# Reading an interface: a minibinder against a HIT domain protein

## The starting design

The starting design was a helical minibinder of 68 residues, directed at a HIT domain-containing protein from Gammaproteobacteria.

Target sequence: MSFQVHPQLVADSIQLGQFELCELLLINDSQYPWFVLVPRRPDIEEIYQLSDTDQKLLWSESASLSSSLVDIFNGDKLNIAAIGNLVPQLHVHHVVRFKHDPCWPAPIWGKLPMVKYEVEQIEALKRKIVQKLPKLTPSA

Starting binder: GSEDEKKAAEFKKALKAILKSKKASEYQKLWAEGYLSKDPVEAYKKRKEAAEISGKTGFSKADLLKEV

A model of the two together, with the target as the first chain:
Amino acid sequence: MSFQVHPQLVADSIQLGQFELCELLLINDSQYPWFVLVPRRPDIEEIYQLSDTDQKLLWSESASLSSSLVDIFNGDKLNIAAIGNLVPQLHVHHVVRFKHDPCWPAPIWGKLPMVKYEVEQIEALKRKIVQKLPKLTPSA
Amino acid sequence: GSEDEKKAAEFKKALKAILKSKKASEYQKLWAEGYLSKDPVEAYKKRKEAAEISGKTGFSKADLLKEV
Repeated sequence: MSFQVHPQLVADSIQLGQFELCELLLINDSQYPWFVLVPRRPDIEEIYQLSDTDQKLLWSESASLSSSLVDIFNGDKLNIAAIGNLVPQLHVHHVVRFKHDPCWPAPIWGKLPMVKYEVEQIEALKRKIVQKLPKLTPSA
Repeated sequence: GSEDEKKAAEFKKALKAILKSKKASEYQKLWAEGYLSKDPVEAYKKRKEAAEISGKTGFSKADLLKEV
């Protein structure tokens, strides 16, 4: 089957663009800067199922994204996780954490309902992300 | 709903009052600016700055409004 982003991820996010391997999604929760990489390969649920080359690309894109997120947001920590219990398609979370965020110091998964961004906030964030991530091919 | 919209409007009004207040602290003004910002990058940065100045984590609406 061809690749597509899982419907639940589509429902919960805004597509920002594509790196060489991954789709980049912004999770529509304004409580944290929360980004997800989805490798564009069909039938992949776990990292080990990716080819050796694609595993290297994933880590390179994750590292590049992570460095940019530190520059953009100046948070207190970055949390990175692959948690596929409900959405089994491989997707790698990157969450900028602040000591003042509502879940600190706990992980954010399963804690609070999402609080959507306003449309104007999404547009401002998309512009900043495109500006700061030159390897990203922006979505339309 | 309509009740949620009224609560949001009242909160925004209180935040604007904080920005005009002579009694409000620097951290309260920074929190208020953060909540009112339509640029989420600036919102996150202002709230972090306010937390650093005040030493507070998990900032509540009640804490924000106490001395206005």

The binder sat on the target mainly through helix 3. Its P40 and V41 lay against the target's helices, and Y44 reached into a largely aromatic patch formed by the target's Y32, P33, F73 and F98. Further along, binder K48 paired with target D76, while binder W31, R47 and A51 gathered around H100 in a target loop.

All structures and changes in binding described here came from prediction, and none was measured in the lab. Each variant carried mutations in the binder and was compared with the best design so far.

## The flanks of the interface

The first variant was K38R+A51E. K38, in the loop before helix 3, had rested against the target's E120, and A51 against its H100. Predicted binding was weaker, and the model could not place the binder reliably. Arginine preserved the charge at 38, so a larger, acidic side chain crowding H100 was the likelier cause, although neither mutation was tested alone.

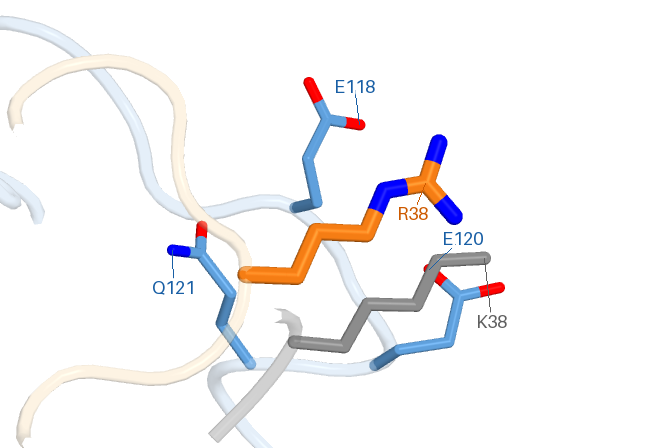
K38R near target E118, E120 and Q121, with the old side chain in gray, the new one in orange and the target's residues in blue. The close-ups each come from a single predicted structure, whose polar contacts are dashed; the discussion ignores those that don't recur across predictions.

W31E+D39N replaced the helix 2 tryptophan that leaned on target H100, along with an aspartate that only grazed target A124. This variant was a poorer predicted binder, again with an uncertain placement. Glutamate has no broad ring to lay against a histidine, which may explain the loss, but D39N could have contributed.

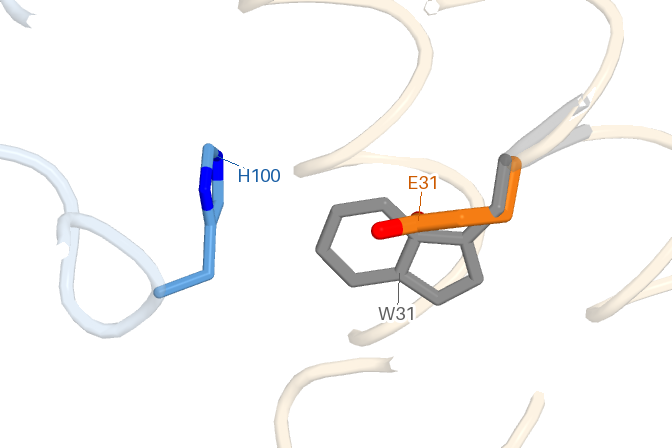
W31E beside target H100, with the variant laid onto the earlier design's pose.

R47K exchanged one positive side chain for another at a helix 3 position touching target H100. It was expected to enhance affinity, and it was carried forward. The lysine lay against H100 just as the arginine had, so the contacts did not explain the gain.

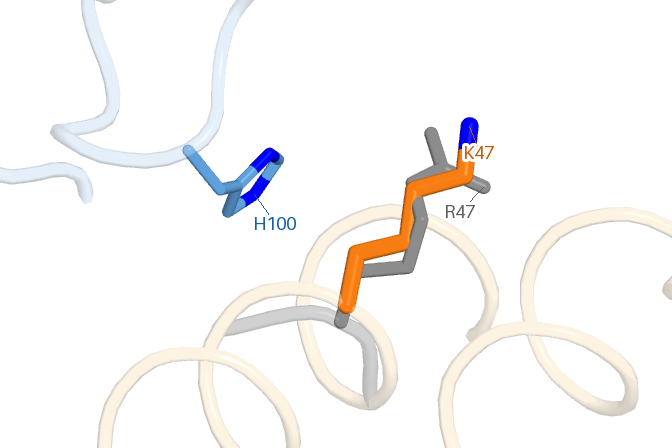
R47K next to target H100.

## Helix 3 and its neighbouring loop

P40S+Y44F altered the proline that lay on target Y117 and Q121 and the tyrosine in the aromatic patch. Y44 had also made hydrogen bonds to the target's Y117 and H100 and to the backbone of its S30 and Y32. Predicted binding was much weaker, with no dependable pose. Serine gave up a rigid, nonpolar ring near the start of the helix and phenylalanine gave up a hydroxyl, and this variant could not separate the two effects.

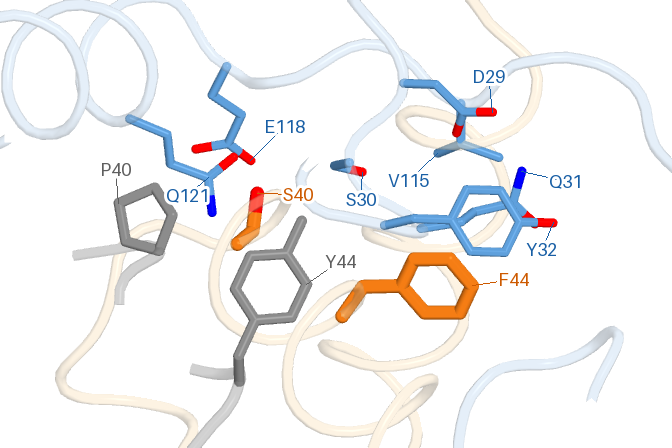
P40S+Y44F laid onto the earlier design's pose, near target S30, Q31, Y32 and Q121.

T57S removed a methyl group from a loop residue resting on target K99. Predicted binding was essentially unchanged, and the threonine stayed. The serine only brushed the target's K99, H100 and D101, suggesting that the threonine's closer contact was worth little.

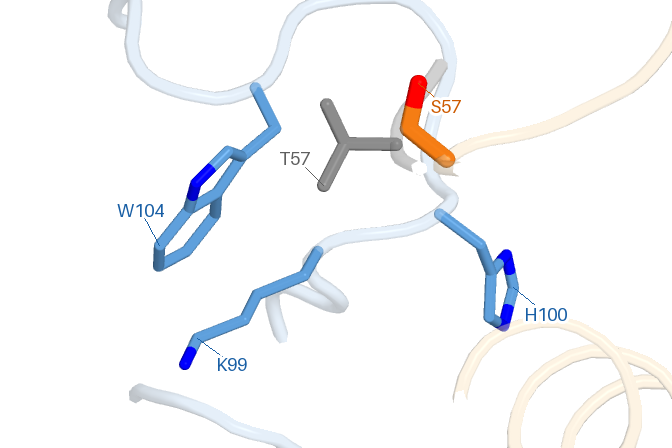
T57S near target K99, H100 and W104.

V41M put a longer, more flexible side chain where valine had met target I72 and F73. The result was a poorer predicted binder. Methionine kept those partners and reached target K128, while neighbouring P40 traded target Y117 for L125. The extra length may have nudged this end of the helix out of its preferred seat.

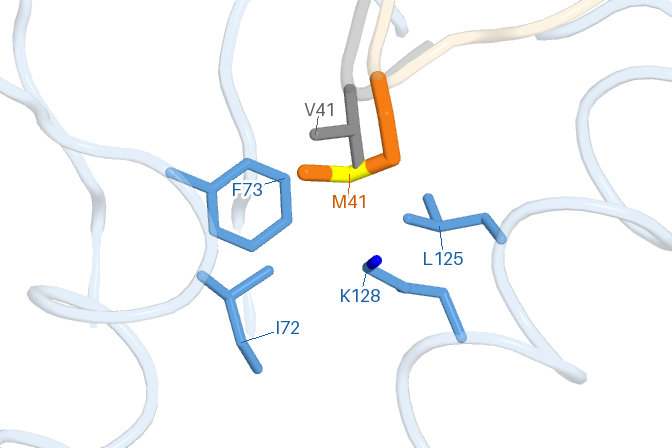
V41M among target I72, F73, L125 and K128.

Y44F+K47F+F59W changed the hydrogen-bonding tyrosine in the aromatic patch, the lysine against target H100, and a loop phenylalanine that just reached the same histidine. Predicted binding was stronger, and all three mutations were retained. F44 lay against the target's Q31, Y32, P33, F73 and F98 without the tyrosine's hydrogen bonds. F47 rested on H100, W59 formed a backbone-to-backbone hydrogen bond with it, and P40 gained contact with target L125.

Aromatic rings suit a histidine's flat face, but no single mutation could be credited. The hydroxyl at 44 was evidently dispensable in this setting, which cast suspicion back on P40S in the earlier pair.

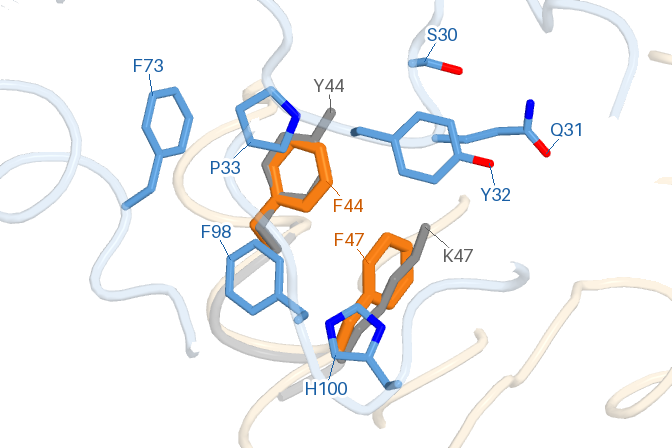
Y44F and K47F with target Y32, P33, F73, F98 and H100.

## The loops and helix 1

S37Y+G58V+W59I changed loop residues that all made hydrogen bonds through backbone atoms: S37 with target Q121, G58 with K99 and W59 with H100. The combination was expected to reduce affinity sharply, and no reliable binding position emerged. Glycine can adopt backbone angles that are difficult for valine, and valine and isoleucine both branch close to the main chain. The loop may have lost its fit, though the bulky Y37 could also have interfered.

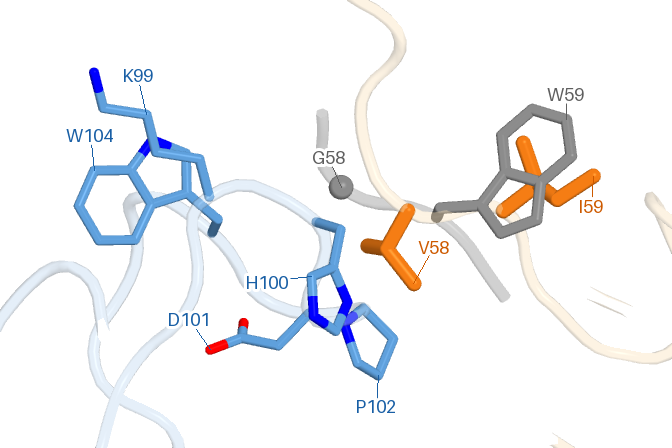
G58V and W59I along the target loop from K99 to W104, with the variant laid onto the earlier design's pose.

K12F replaced a helix 1 lysine that formed a salt bridge with target E118. Predicted binding was weaker. The phenylalanine found no lasting contact with the target, so the likely cost was a charge pair lost with nothing in return.

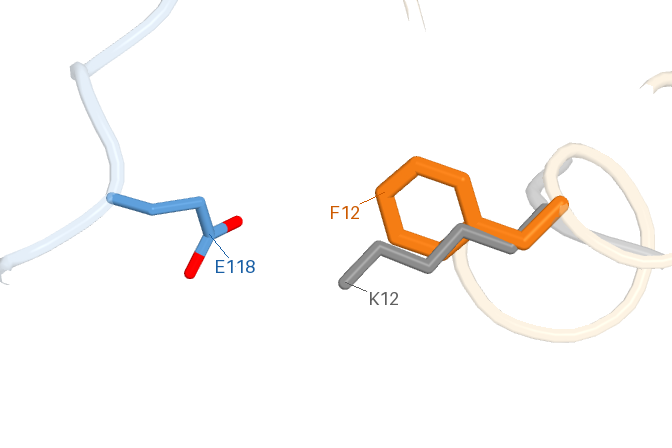
K12F near target E118.

K12L+W31L+F44L placed leucine at the lysine paired with target E118, the tryptophan on target H100 and the phenylalanine in the aromatic patch. This was a far poorer predicted binder, for which the model settled on no clear pose. Leucine is hydrophobic but supplies neither a charge nor a flat ring, so several supports were probably weakened together.

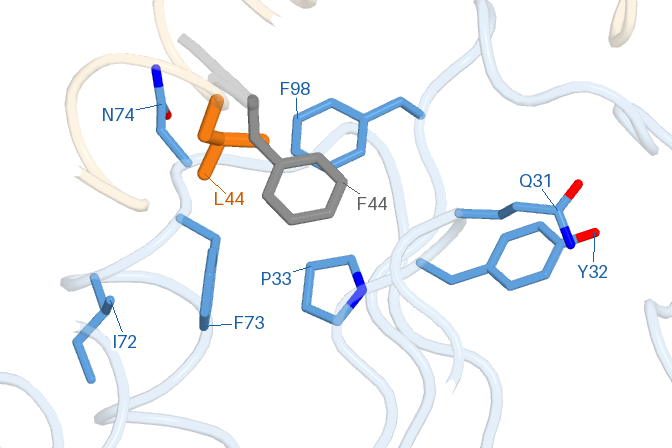
F44L laid onto the earlier design's pose, among target Y32, P33, F73 and F98.

K12H+G58Y altered the same salt-bridging lysine and the glycine whose backbone bonded to target K99. The pair was expected to reduce affinity. Binder H12 made no stable contact, consistent with a mostly uncharged histidine being a poor partner for glutamate. Y58 reached target P102, but the bond to K99 disappeared, as did the contacts of binder W31, V41 and T57 with target H100, K128 and K99, respectively. Making room for the ring may have shifted the binder, though K12H might alone account for the decline.

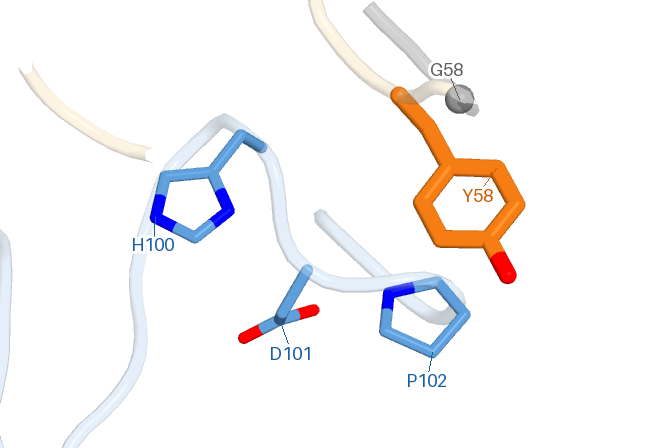
G58Y near target H100, D101 and P102, with the old binder laid onto the new pose.

## The middle of helix 3

K48E reversed the charge of a lysine that paired with target D76, hydrogen-bonded to the backbone of target N74 and lay along target F98. Predicted binding fell steeply, and the binder's position became uncertain. Glutamate would face a like charge in D76 and could not donate a hydrogen bond to a backbone carbonyl. Since this mutation came alone, it was strong evidence against an acid here.

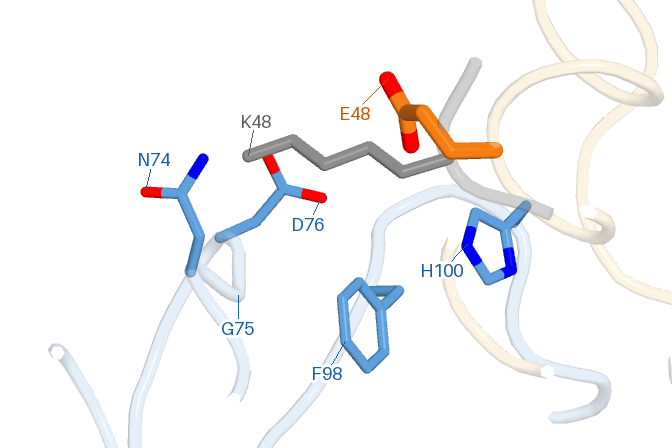
K48E near target N74, G75, D76 and F98.

F44Q put a polar amide in place of the ring that touched target Q31, Y32, P33, F73 and F98. The variant was a poorer predicted binder. Of those partners glutamine kept only F98, although it added a hydrogen bond to target H100. Binder P40 also lost target L125, and K48 lost D76 and F98. The new hydrogen bond apparently could not replace a ring that filled the patch and helped seat its neighbours.

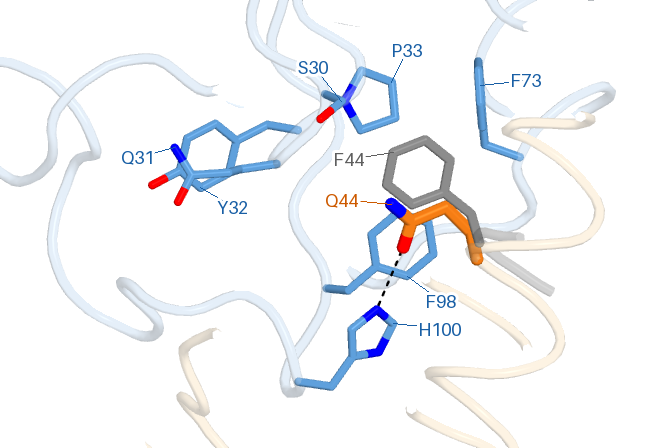
F44Q among target Y32, P33, F73, F98 and H100.

K38Y+F44L+A51N changed a lysine salt-bridged to target E120, the central phenylalanine and the alanine against target H100. Predicted binding was far weaker, with no trustworthy pose. The loss of a charge, the loss of a ring and crowding near H100 were all plausible causes. Leucine at 44 had again appeared only alongside other mutations, so its own effect remained unknown.

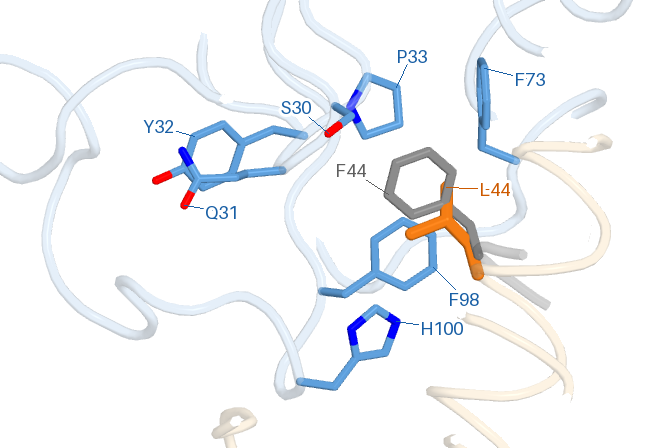
F44L with target Y32, P33, F73 and F98.

S37V+K48V introduced valine at the serine whose backbone bonded to target Q121 and at the lysine serving target N74, D76 and F98. It was expected to reduce affinity greatly. V37 kept the backbone bond, whereas V48 kept only F98, which pointed to the missing lysine as the likelier cause.

The rest of the interface also rearranged. Binder D39 gained a salt bridge to target K128, and G58 and W59 gained hydrogen bonds to the backbone of target H100 and Q31. Meanwhile, W31 and F47 came off H100, and T57 off target K99. New contacts were thus no guarantee of stronger predicted binding.

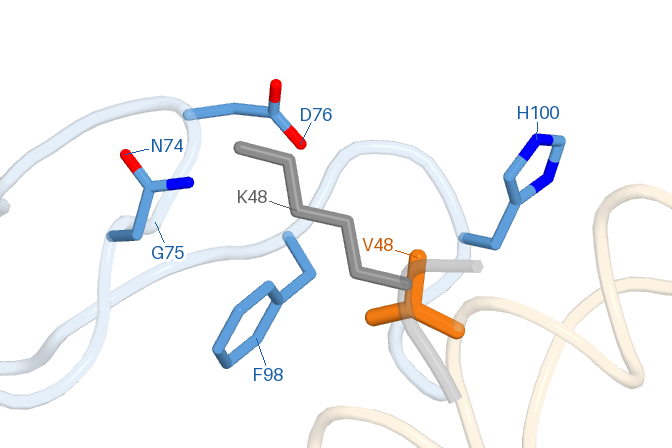
K48V near target N74, D76 and F98.

## Around the target's H100

W59Y+K61R changed the tryptophan whose backbone bonded to target H100 and a helix 4 lysine that skimmed target V115. This variant was a better predicted binder and became the best design so far. Y59 kept the backbone bond, and R61 touched V115 just as lightly. The contacts offered no explanation, and the gain could not be assigned to either mutation.

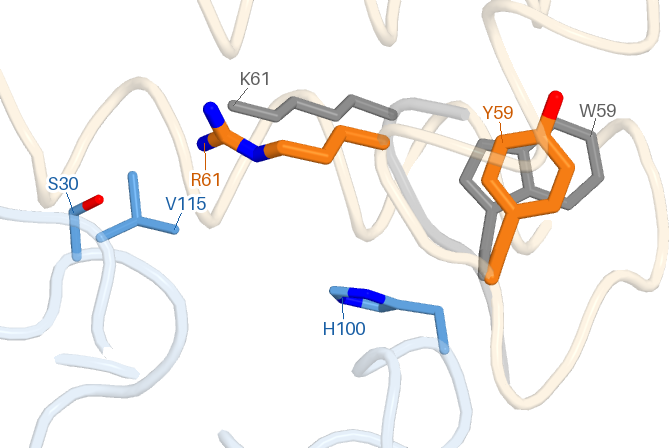
W59Y+K61R with target S30, H100 and V115.

E10K+W31R+A51G combined a charge reversal at a helix 1 position that had no lasting target contact with changes to two residues lying on target H100. Predicted binding was much weaker. Neither K10 nor R31 held onto the target, and G51 scarcely reached H100. Binder T57 gained contact with target W104, and G58 a backbone bond with target D101, but these apparently did not make up for the loosened grip on the histidine.

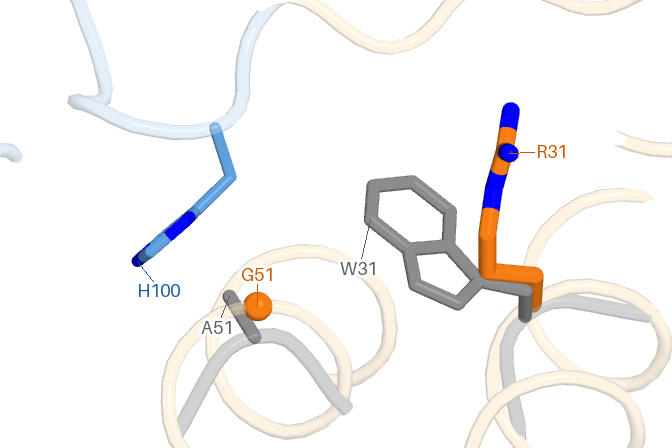
W31R and A51G around target H100.

W31R was then made alone, again replacing the indole ring on target H100. It too was a far poorer predicted binder. The arginine made no persistent target contact, although binder G58 gained a backbone bond with H100. This mutation was therefore sufficient for a large loss. The tryptophan probably mattered for covering the histidine, and perhaps for holding the binder's own helices together.

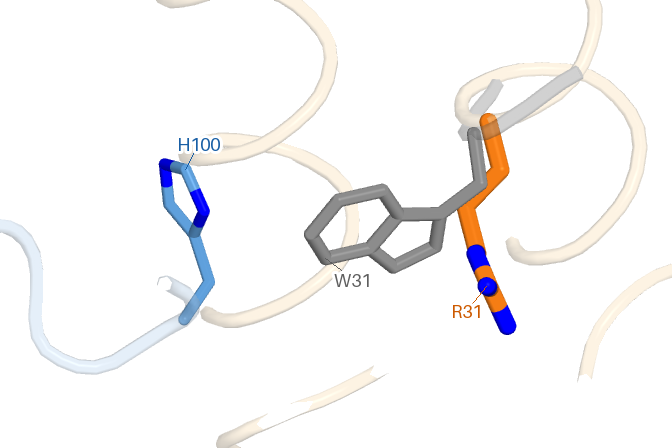
W31R beside target H100.

W31R+T57S+Y59F joined that mutation to changes at the threonine on target K99 and the tyrosine backbone-bonded to target H100. Once more, predicted binding dropped sharply. F59 kept the bond and also lay against H100, but R31 stayed out of contact, S57 only grazed K99 and H100, and binder A51 lost H100. W31R was the likely main cause, and the loop changes did not rescue it.

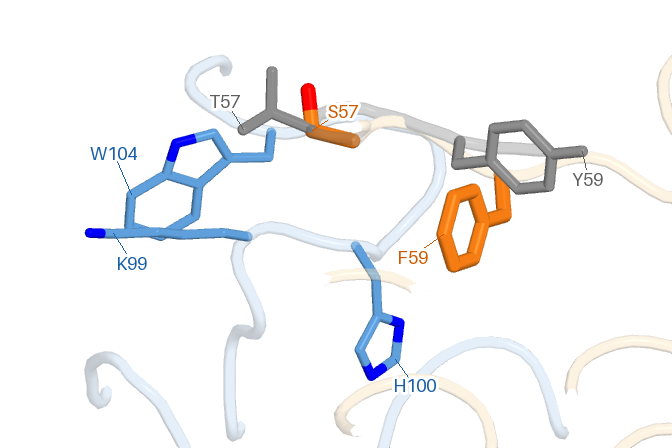
T57S and Y59F near target K99, H100 and W104.

## What the target wants from a binder

The best design overall was the one produced by W59Y+K61R. It differed from the start by Y44F+R47F+F59Y+K61R, had a confidently modelled interface and was a far better predicted binder.

Final binder: GSEDEKKAAEFKKALKAILKSKKASEYQKLWAEGYLSKDPVEAFKKFKEAAEISGKTGYSRADLLKEV

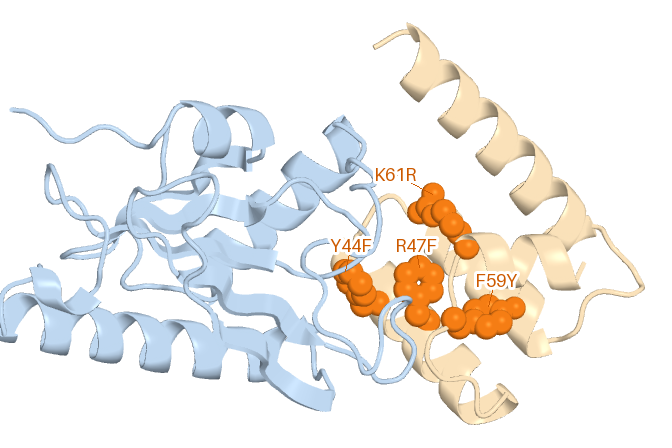
The whole final complex, with the target in pale blue, the binder in pale orange and the side chains that differ from the start as orange spheres.

The predictions favored an aromatic ring at binder position 44, filling the target's Y32, P33, F73 and F98 patch, with no need for a hydroxyl. Beside it, they favored the compact, nonpolar P40 and V41 against the target's helices. Target H100 was best surrounded by W31, F47 and a small A51. The evidence was firmest for W31, since the phenylalanine at 47 and the replacements for A51 were only tried in combinations.

Lysine was favored at binder position 12, opposite target E118, and at 48, near target N74, D76 and F98. In the final model, K48 kept its N74 and F98 contacts though not a steady salt bridge, and K38 also paired with E118. The binder's loop met target K99 and H100 through backbone hydrogen bonds, with glycine at 58 and an aromatic residue at 59, while 57 accepted threonine or serine.

The changes to avoid, on these predictions, were losing the ring at 31 or 44, removing the positive charge at 12, placing an acid or a short nonpolar residue at 48, and lengthening 41. With less certainty, they also argued against replacing P40 or adding bulk at 51 and 58.